# Side-chain replacements in an antibody Fv against TRM112 homolog B

Target, multifunctional methyltransferase subunit TRM112 homolog B of Arabidopsis thaliana: MRLIVHNMLSCNIKGVVNKFPLRIEAEKVTVKEVDFNPDFLRYMFAKIDWKALVDGARSMEYTELPDNAPDTTTLESDETFLRKFHHALLELHLEEGSLVCPETGRKFSVSKGIPNMLLHEDEV

Starting Fv: VH: QVQLQQWGAGLLKPSETLSLTCAVYGGFEILDAFSWIRQPPGKGLEWIGEINKDGRTKYNPSLKSRVTMSVDTSKNQFSLKVSSVTAADTAVYFCARSKLESRYFDVWGKGTTVTVSS VL: QSVLTQPPSASGTPGQRVSISCSGSSSNIRHQSVWWYQQLPGTAPKLLIFDNDKRPSGVPDRFSGSKSGTSASLAISGLRSEDEADYYCAAWDRSLKIYVFGTGTKVTVL

Co-folded model of the target and the binder:
């Protein structure tokens, strides 16, 4: 599971209000190279929650992202930043671990890179 | 292949709420984004907004106060509501799919003609 | 308002080459991919060109796209009567945070 996917996942248990972000408990992380596309990253910056990306990356032992969302100048001209953003968003893979609801503590397994987001009958 | 089928009321009075639905066949993935795009008679295309499978929305600021989108993942459907319609909302409304990583609209519904009477 | 400007019309005879310009800005075309859509009369738009110059499967190689600076261009070589349609460029606008479509060009085959 890449952090681009994690940034789009919430706890959908009936009645949960604090559903995002899911906390990552990482057991196995791999890195897979993806071609660098700065224009895609500039586009994606408007689509993601920055704090959730930073927290997710830290849970997978990647600490190179700034805590605060960068300004437009950084996004347009700082290639070093864009390469760190690229690496976190697209190249880190959670292969084994858990995604944890921030409100209920309910765990959703990640196995072979695939999150199991299926709900139990009493959670719908 | 992914296919989109759309429906909704085609004739409205001013101040009513427009309501359209789009059904997704052949796949509904977490990194898919689903948009509504409208085209007034004889005019160009205007992006209204998008929704993903998780229910997150982004709206065109020009329409944001009047637009609501929702998703029903159990039916693989997403919907558009536009409140307080006027004659300016008369258009053909299309639903469309994009993949987040490719960013372009690769699958389109056939369109629904919406007419707001005087 | 429209952020991407196209000529309102273009025409040619069968077999000719027709080019359609799309003028944008640094917040869209310069740093973002350009897409082109063909809209036949009474139908939904169809993706014709993506990522500035790439064709999806099933689009003939007589359709080509290019981009330079803040402008893009669609070319139709070997013009055919079935190419009579409206053509729209599109891009993401980073400043407005929306998808923007060009003003549209009606291609007429004479």
């Amino acid at each position: 599971m890449r952090l681009i996917v994690h940034n789009m996942l919430s706890c959908n248990i009936k009645g949960v209000v604090n559903k995002f972000p899911l906390r990552i408990e990482a057991e196995k992380v791999t890195v897979k190279e993806v071609d660098f596309n700065p224009d895609f990253l500039r586009y994606m910056f408007a689509k993601i929650d920055w704090k959730a990306l930073v927290d997710g990356a830290r849970s997978m032992e990647y600490t190179e992202l700034p805590d605060n969302a960068p300004d437009t100048t950084t996004l347009e001209s700082d290639e070093t930043f864009l390469r760190k953003f690229h690496h976190a968003l697209l190249e880190l893979h959670l292969e084994e671990g858990s995604l944890v609801c921030p409100e209920t503590g309910r765990k959703f397994s990640v196995s072979k890179g695939i999150p199991n987001m299926l709900l139990h009958e009493d959670e719908v | 292949q992914v296919q989109l089928q759309q429906w909704g009321a085609g004739l409205l009075k001013p101040s009513e709420t427009l309501s359209l639905t789009c059904a997704v066949y052949g796949g509904f993935e977490i990194l898919d984004a689903f948009s509504w795009i409208r085209q007034p008679p004889g005019k160009g295309l205007e992006w209204i907004g998008e929704i993903n499978k998780d229910g997150r929305t982004k709206y065109n600021p020009s329409l944001k106060s009047r637009v609501t989108m929702s998703v029903d993942t159990s039916k693989n459907q997403f919907s558009l509501k536009v409140s307080s319609v006027t004659a300016a909302d008369t258009a053909v409304y299309f639903c469309a799919r994009s993949k987040l990583e490719s960013r372009y609209f690769d699958v389109w519904g056939k369109g629904t003609t919406v007419t707001v009477s005087s | 308002q429209s952020v991407l400007t196209q000529p309102p019309s273009a025409s040619g005879t069968p077999g000719q080459r027709v080019s359609i310009s799309c003028s944008g800005s640094s917040s869209n075309i310069r740093h973002q991919s350009v897409w082109w859509y063909q809209q036949l009369p009474g139908t939904a738009p169809k993706l014709l060109i993506f990522d500035n110059d790439k064709r999806p499967s099933g689009v003939p190689d007589r359709f080509s796209g290019s981009k330079s600076g803040t402008s893009a261009s669609l070319a139709i070589s070997g013009l055919r009567s079935e190419d009579e349609a409206d053509y729209y460029c599109a891009a993401w606008d980073r400043s407005l945070k929306i998808y923007v479509f060009g003003t549209g060009t009606k291609v007429t085959v004479l």

Numbering is sequential along each chain. Binder residues carry VH or VL, and all others belong to the target.

The site had two main parts. Near the target's N-terminus, I4, V5, M8 and L9 offered a hydrophobic surface to CDR-H1 and CDR-H2. A helical stretch presented F40, Y43 and M44 among the charged D39, R42 and K47, with E76 nearby.

All structures and outcomes came from computer prediction, with nothing measured in a lab. Each trial was compared with the baseline, the best design up to that point.

## Trial 1: VH N52R and VH D54Y

In CDR-H2, VH N52 grazed M8, while VH D54 lay against M8 and L9 and hydrogen-bonded to S10. The pair was a probable impairment, and a large one. No reliable pose emerged, so crowding by the larger side chains was only a possible explanation.

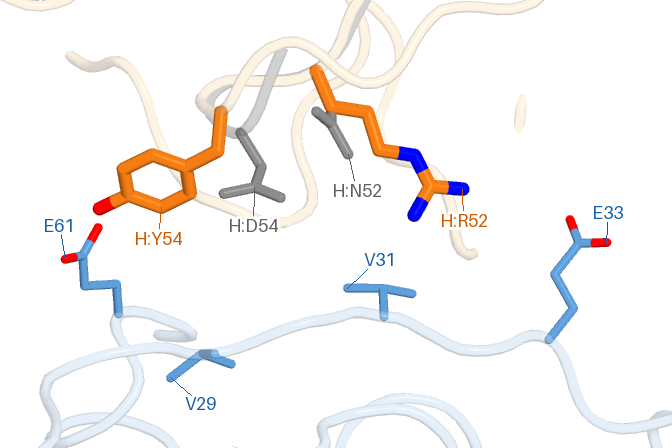
VH D54Y and VH N52R, with the old binder laid onto the new pose, old side chains in gray, new ones in orange and target V29, V31, E33 and E61 in blue. Throughout, dashed lines are the polar contacts of just the one model drawn; some don't hold up in repeat predictions, and the text doesn't count them.

## Trial 2: VH K58Y and VH R103Q

VH K58 in CDR-H2 touched K47 and bonded to the A46 backbone, and VH R103 in CDR-H3 rested on F40 and Y43. In the model, the replacements appeared to improve binding, and this design became the baseline. The glutamine kept both aromatic contacts, while the tyrosine only brushed A46. Shedding positive charge near R42 and K47 may have helped.

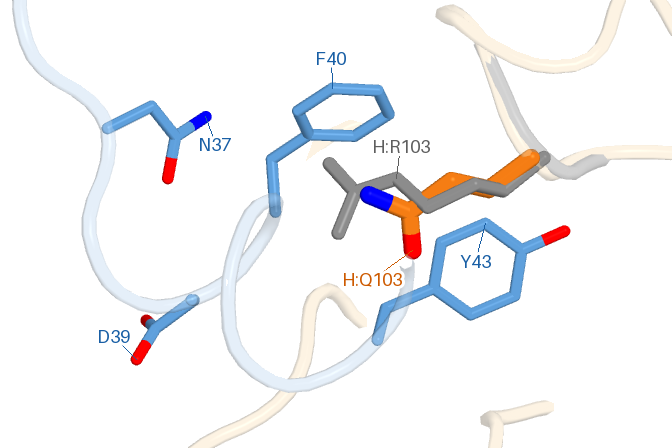
VH R103Q with target N37, D39, F40 and Y43.

## Trial 3: VH Q103M and VL W92F

VH Q103 touched F40 and Y43, and VL W92 in CDR-L3 touched Y43 and K47. Once both were replaced, the binder was expected to grip about as tightly as the baseline, which stayed. Both new side chains kept those partners, and the phenylalanine added A46, suggesting comparable packing.

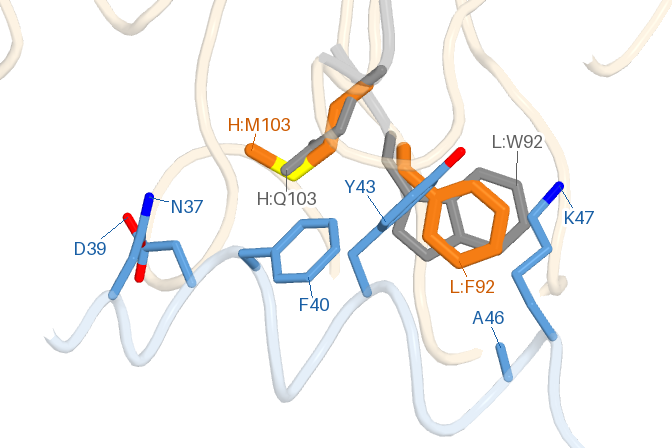
VL W92F and VH Q103M with target F40, Y43, A46 and K47.

## Trial 4: VH E101Y and VL W92K

VH E101 in CDR-H3 formed a salt bridge with R2 and touched F40, while VL W92 covered Y43 and K47. With these replacements, the modelled binder held the target far less firmly. The tyrosine reached L90 but offered R2 only a hydrogen bond, and the lysine sat close to K47. Losing an attraction while adding a repulsion probably explained the decline.

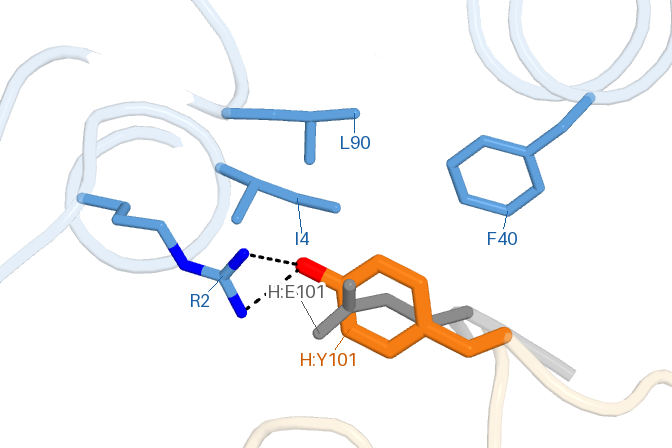
VH E101Y with target R2, I4, F40 and L90.

## Trial 5: VH N52W, VH R56H and VL Q32F

VH N52 grazed M8, and VH R56, also in CDR-H2, bonded to N7 and lay against M8 and F20. VL Q32 in CDR-L1 bonded to the D39 backbone. The prediction was a large impairment. The tryptophan reached M8 and K47 and the phenylalanine met R42 and Y43, but the histidine found no stable partner. Losing the arginine's contacts may have outweighed the added packing.

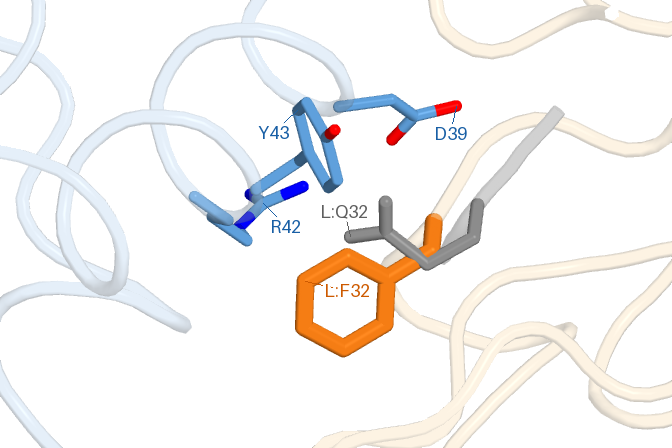
VL Q32F with target D39, R42 and Y43.

## Trial 6: VH R56L and VL R94H

VH R56 engaged N7, M8 and F20, while VL R94 in CDR-L3 paired with E76 but lay against the like-charged R42. In the model, this variant appeared worse at binding. The histidine kept both partners, now hydrogen-bonding to E76, but the leucine scarcely reached M8, and VH D54 lost packing. A loosened CDR-H2 was the likelier cause.

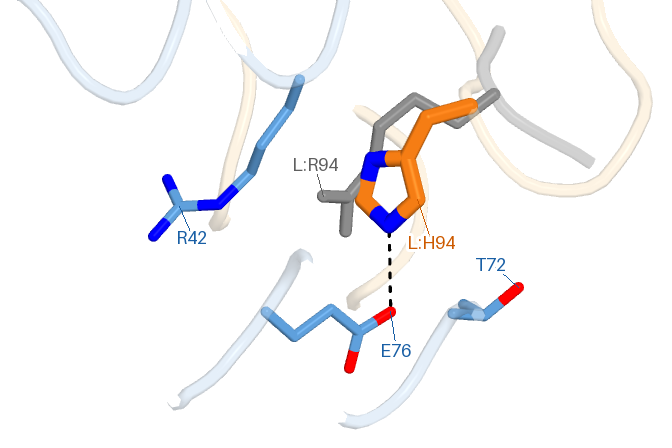
VL R94H with target R42, T72 and E76.

## Trial 7: VH D54Q and VL Q32K

VH D54 touched M8 and L9 and bonded to S10 and N12, and VL Q32 bonded to the D39 backbone. After both replacements, the predicted grip was looser than the baseline's. Most direct contacts survived, but VH I30 lost M8, VH R56 lost F20 and VH Q103 lost F40, hinting at a poorer overall fit.

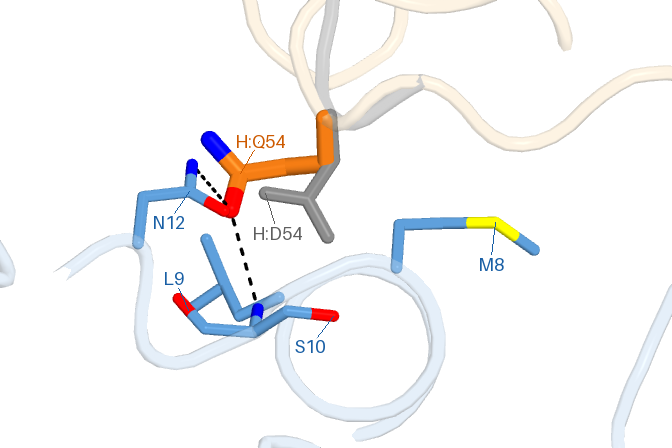
VH D54Q with target M8, L9, S10 and N12.

## Trial 8: VH N52T and VL W92I

VH N52 skimmed M8, and VL W92 rested on Y43 and K47. With the replacements, the binder was computed to hold about as firmly, so the baseline stood. The threonine made no lasting contact and the isoleucine kept only Y43, suggesting that nonpolar packing there could do without a ring.

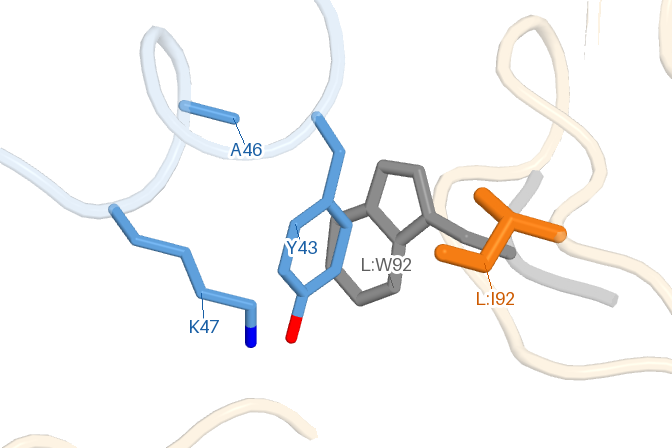
VL W92I with target Y43, A46 and K47.

## Trial 9: VH L31F and VH D54N

VH L31 in CDR-H1 touched I4 and V5, and VH D54 engaged M8, L9, S10 and N12. The pair was a probable wash and was not kept. The phenylalanine added M8, the asparagine bonded to the M8 backbone and K19, and VH E101 lost its salt bridge. Gains and losses may have cancelled.

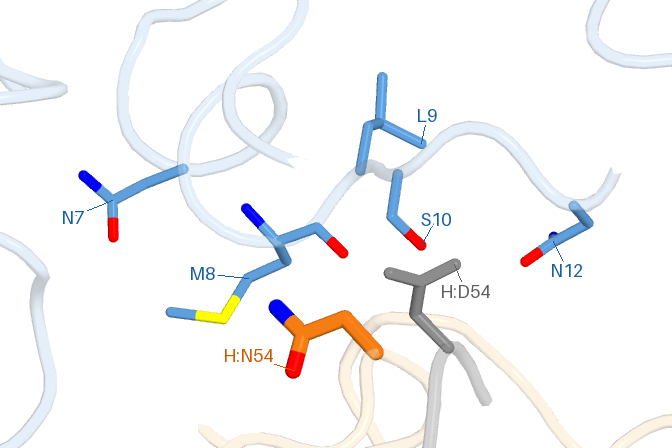
VH D54N with target N7, M8, L9, S10 and N12.

## Trial 10: VH R56S and VH E101W

VH R56 engaged N7, M8 and F20, while VH E101 paired with R2 and touched F40. In the model, the replacements left the binder far worse at binding. The pose was too uncertain to read, though removing two polar anchors at once was a plausible cause.

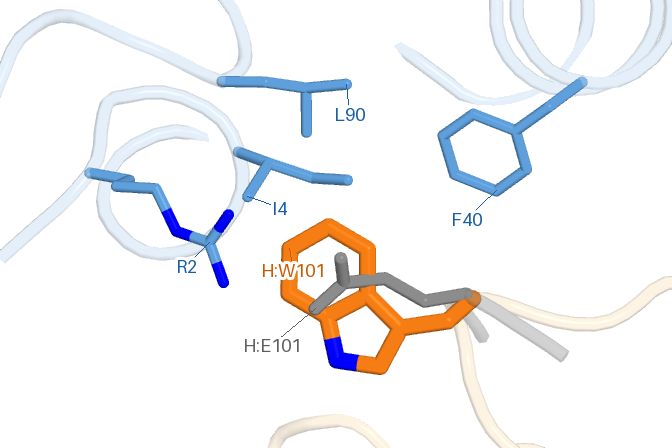
VH E101W with target R2, I4, F40 and L90.

## Trial 11: VH Q103M and VL R94Y

VH Q103 lay on F40 and Y43, and VL R94 contacted both E76 and R42. Once they were replaced, the binder was expected to grip more tightly, and it became the baseline. The methionine kept both aromatic partners, while the tyrosine spread over R42, T72 and E76. Since the methionine had also appeared in the neutral trial 3, relief of repulsion with R42 was a reasonable inference, though neither replacement was tested alone.

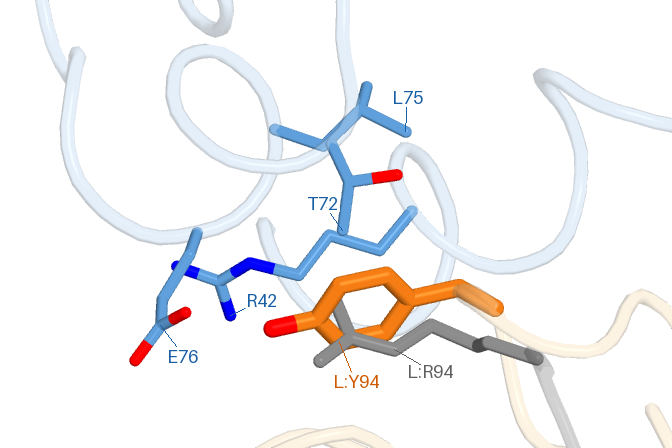
VL R94Y with target R42, T72, L75 and E76.

## Trial 12: VH N52F, VH Y58N and VL Q32L

VH N52 grazed M8, VH Y58 now touched K47 and bonded to its backbone, and VL Q32 met Y43 and the D39 backbone. With all three replaced, the modelled binder held slightly more firmly and became the baseline. The phenylalanine settled against M8 and K47 and the leucine against R42 and Y43, while VH N58 made little contact. Added nonpolar packing may have narrowly outweighed the lost hydrogen bonds.

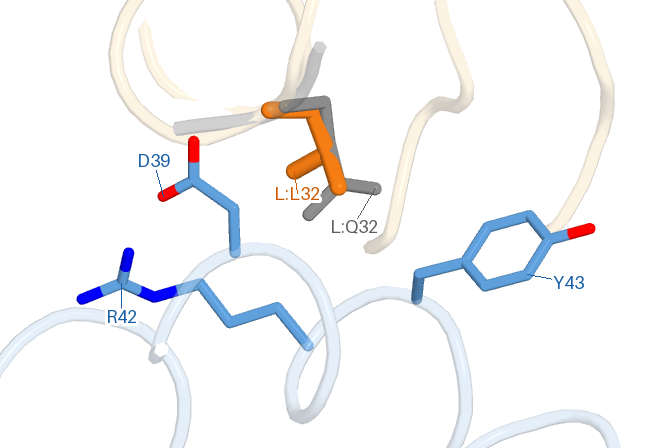
VL Q32L with target D39, R42 and Y43.

## Trial 13: VH L100I and VL W92F

VH L100 in CDR-H3 touched Y43, M44 and K47, and VL W92 touched Y43 and K47. The predicted effect was a wash, leaving the baseline in place. The isoleucine lost Y43 and the phenylalanine gained A46, apparently an even trade between similar side chains.

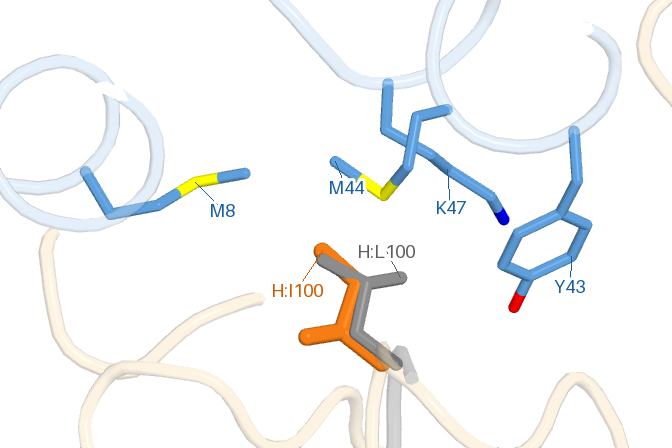
VH L100I with target M8, Y43, M44 and K47.

## Trial 14: VH D54G and VL W92F

By now VH D54 only brushed N7, M8, S10 and K19, while VL W92 still covered Y43 and K47. In the model, binding appeared no better or worse, and neither replacement was kept. The glycine's backbone bonded to S10, and the phenylalanine again added A46. The aspartate side chain probably contributed little in this baseline.

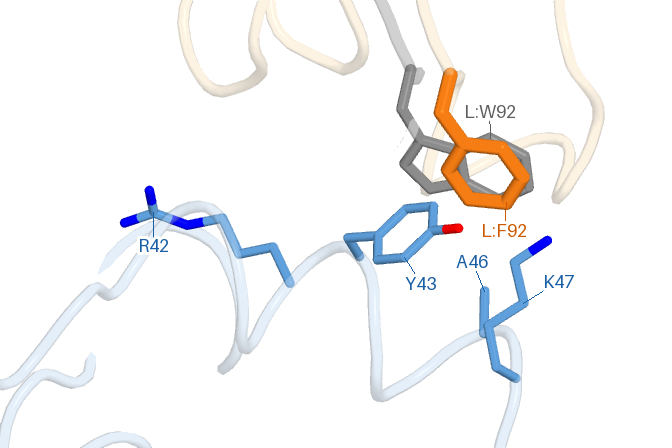
VL W92F with target R42, Y43, A46 and K47.

## The resulting design

The best design came from trial 12 and was predicted to bind far better than the start. It differed from the start by VH N52F, VH K58N, VH R103M, VL Q32L and VL R94Y.

Its sequence: VH: QVQLQQWGAGLLKPSETLSLTCAVYGGFEILDAFSWIRQPPGKGLEWIGEIFKDGRTNYNPSLKSRVTMSVDTSKNQFSLKVSSVTAADTAVYFCARSKLESMYFDVWGKGTTVTVSS VL: QSVLTQPPSASGTPGQRVSISCSGSSSNIRHLSVWWYQQLPGTAPKLLIFDNDKRPSGVPDRFSGSKSGTSASLAISGLRSEDEADYYCAAWDYSLKIYVFGTGTKVTVL

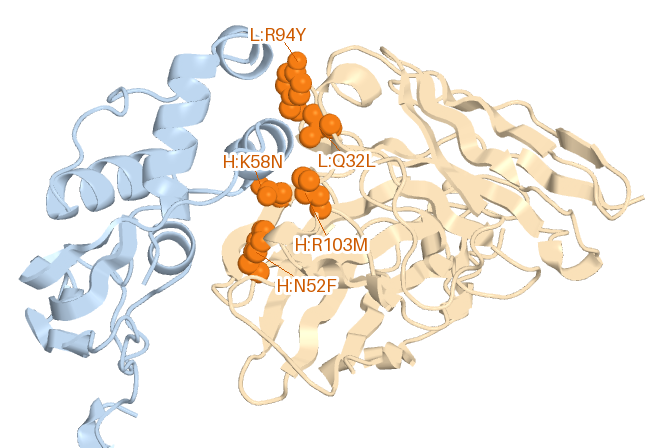
The whole final complex, with the target in pale blue, the binder in pale orange and side chains that differ from the start as orange spheres.

## What the target wants from a binder

The predictions favored broad nonpolar coverage. VH I30, VH L31 and VH F52 covered the patch around M8, while VH L100, VH M103, VL L32, VL W92 and VL Y99 surrounded Y43. Beside R42 and E76, the favored designs carried a neutral tyrosine at VL 94.

Polar contacts framed this packing: VH R56 with N7, VH E50 with K47 and VH E101 with R2. Every variant that replaced VH R56 or VH E101 fared worse, although always with other replacements present, and the R2 salt bridge sometimes lapsed without a net cost.

VL 92 tolerated phenylalanine or isoleucine, and VH 54 tolerated asparagine or glycine. The predictions leaned against larger side chains at VH 54, shorter ones at VH 56, bulky aromatics at VH 101 and positive charge facing R42 or K47.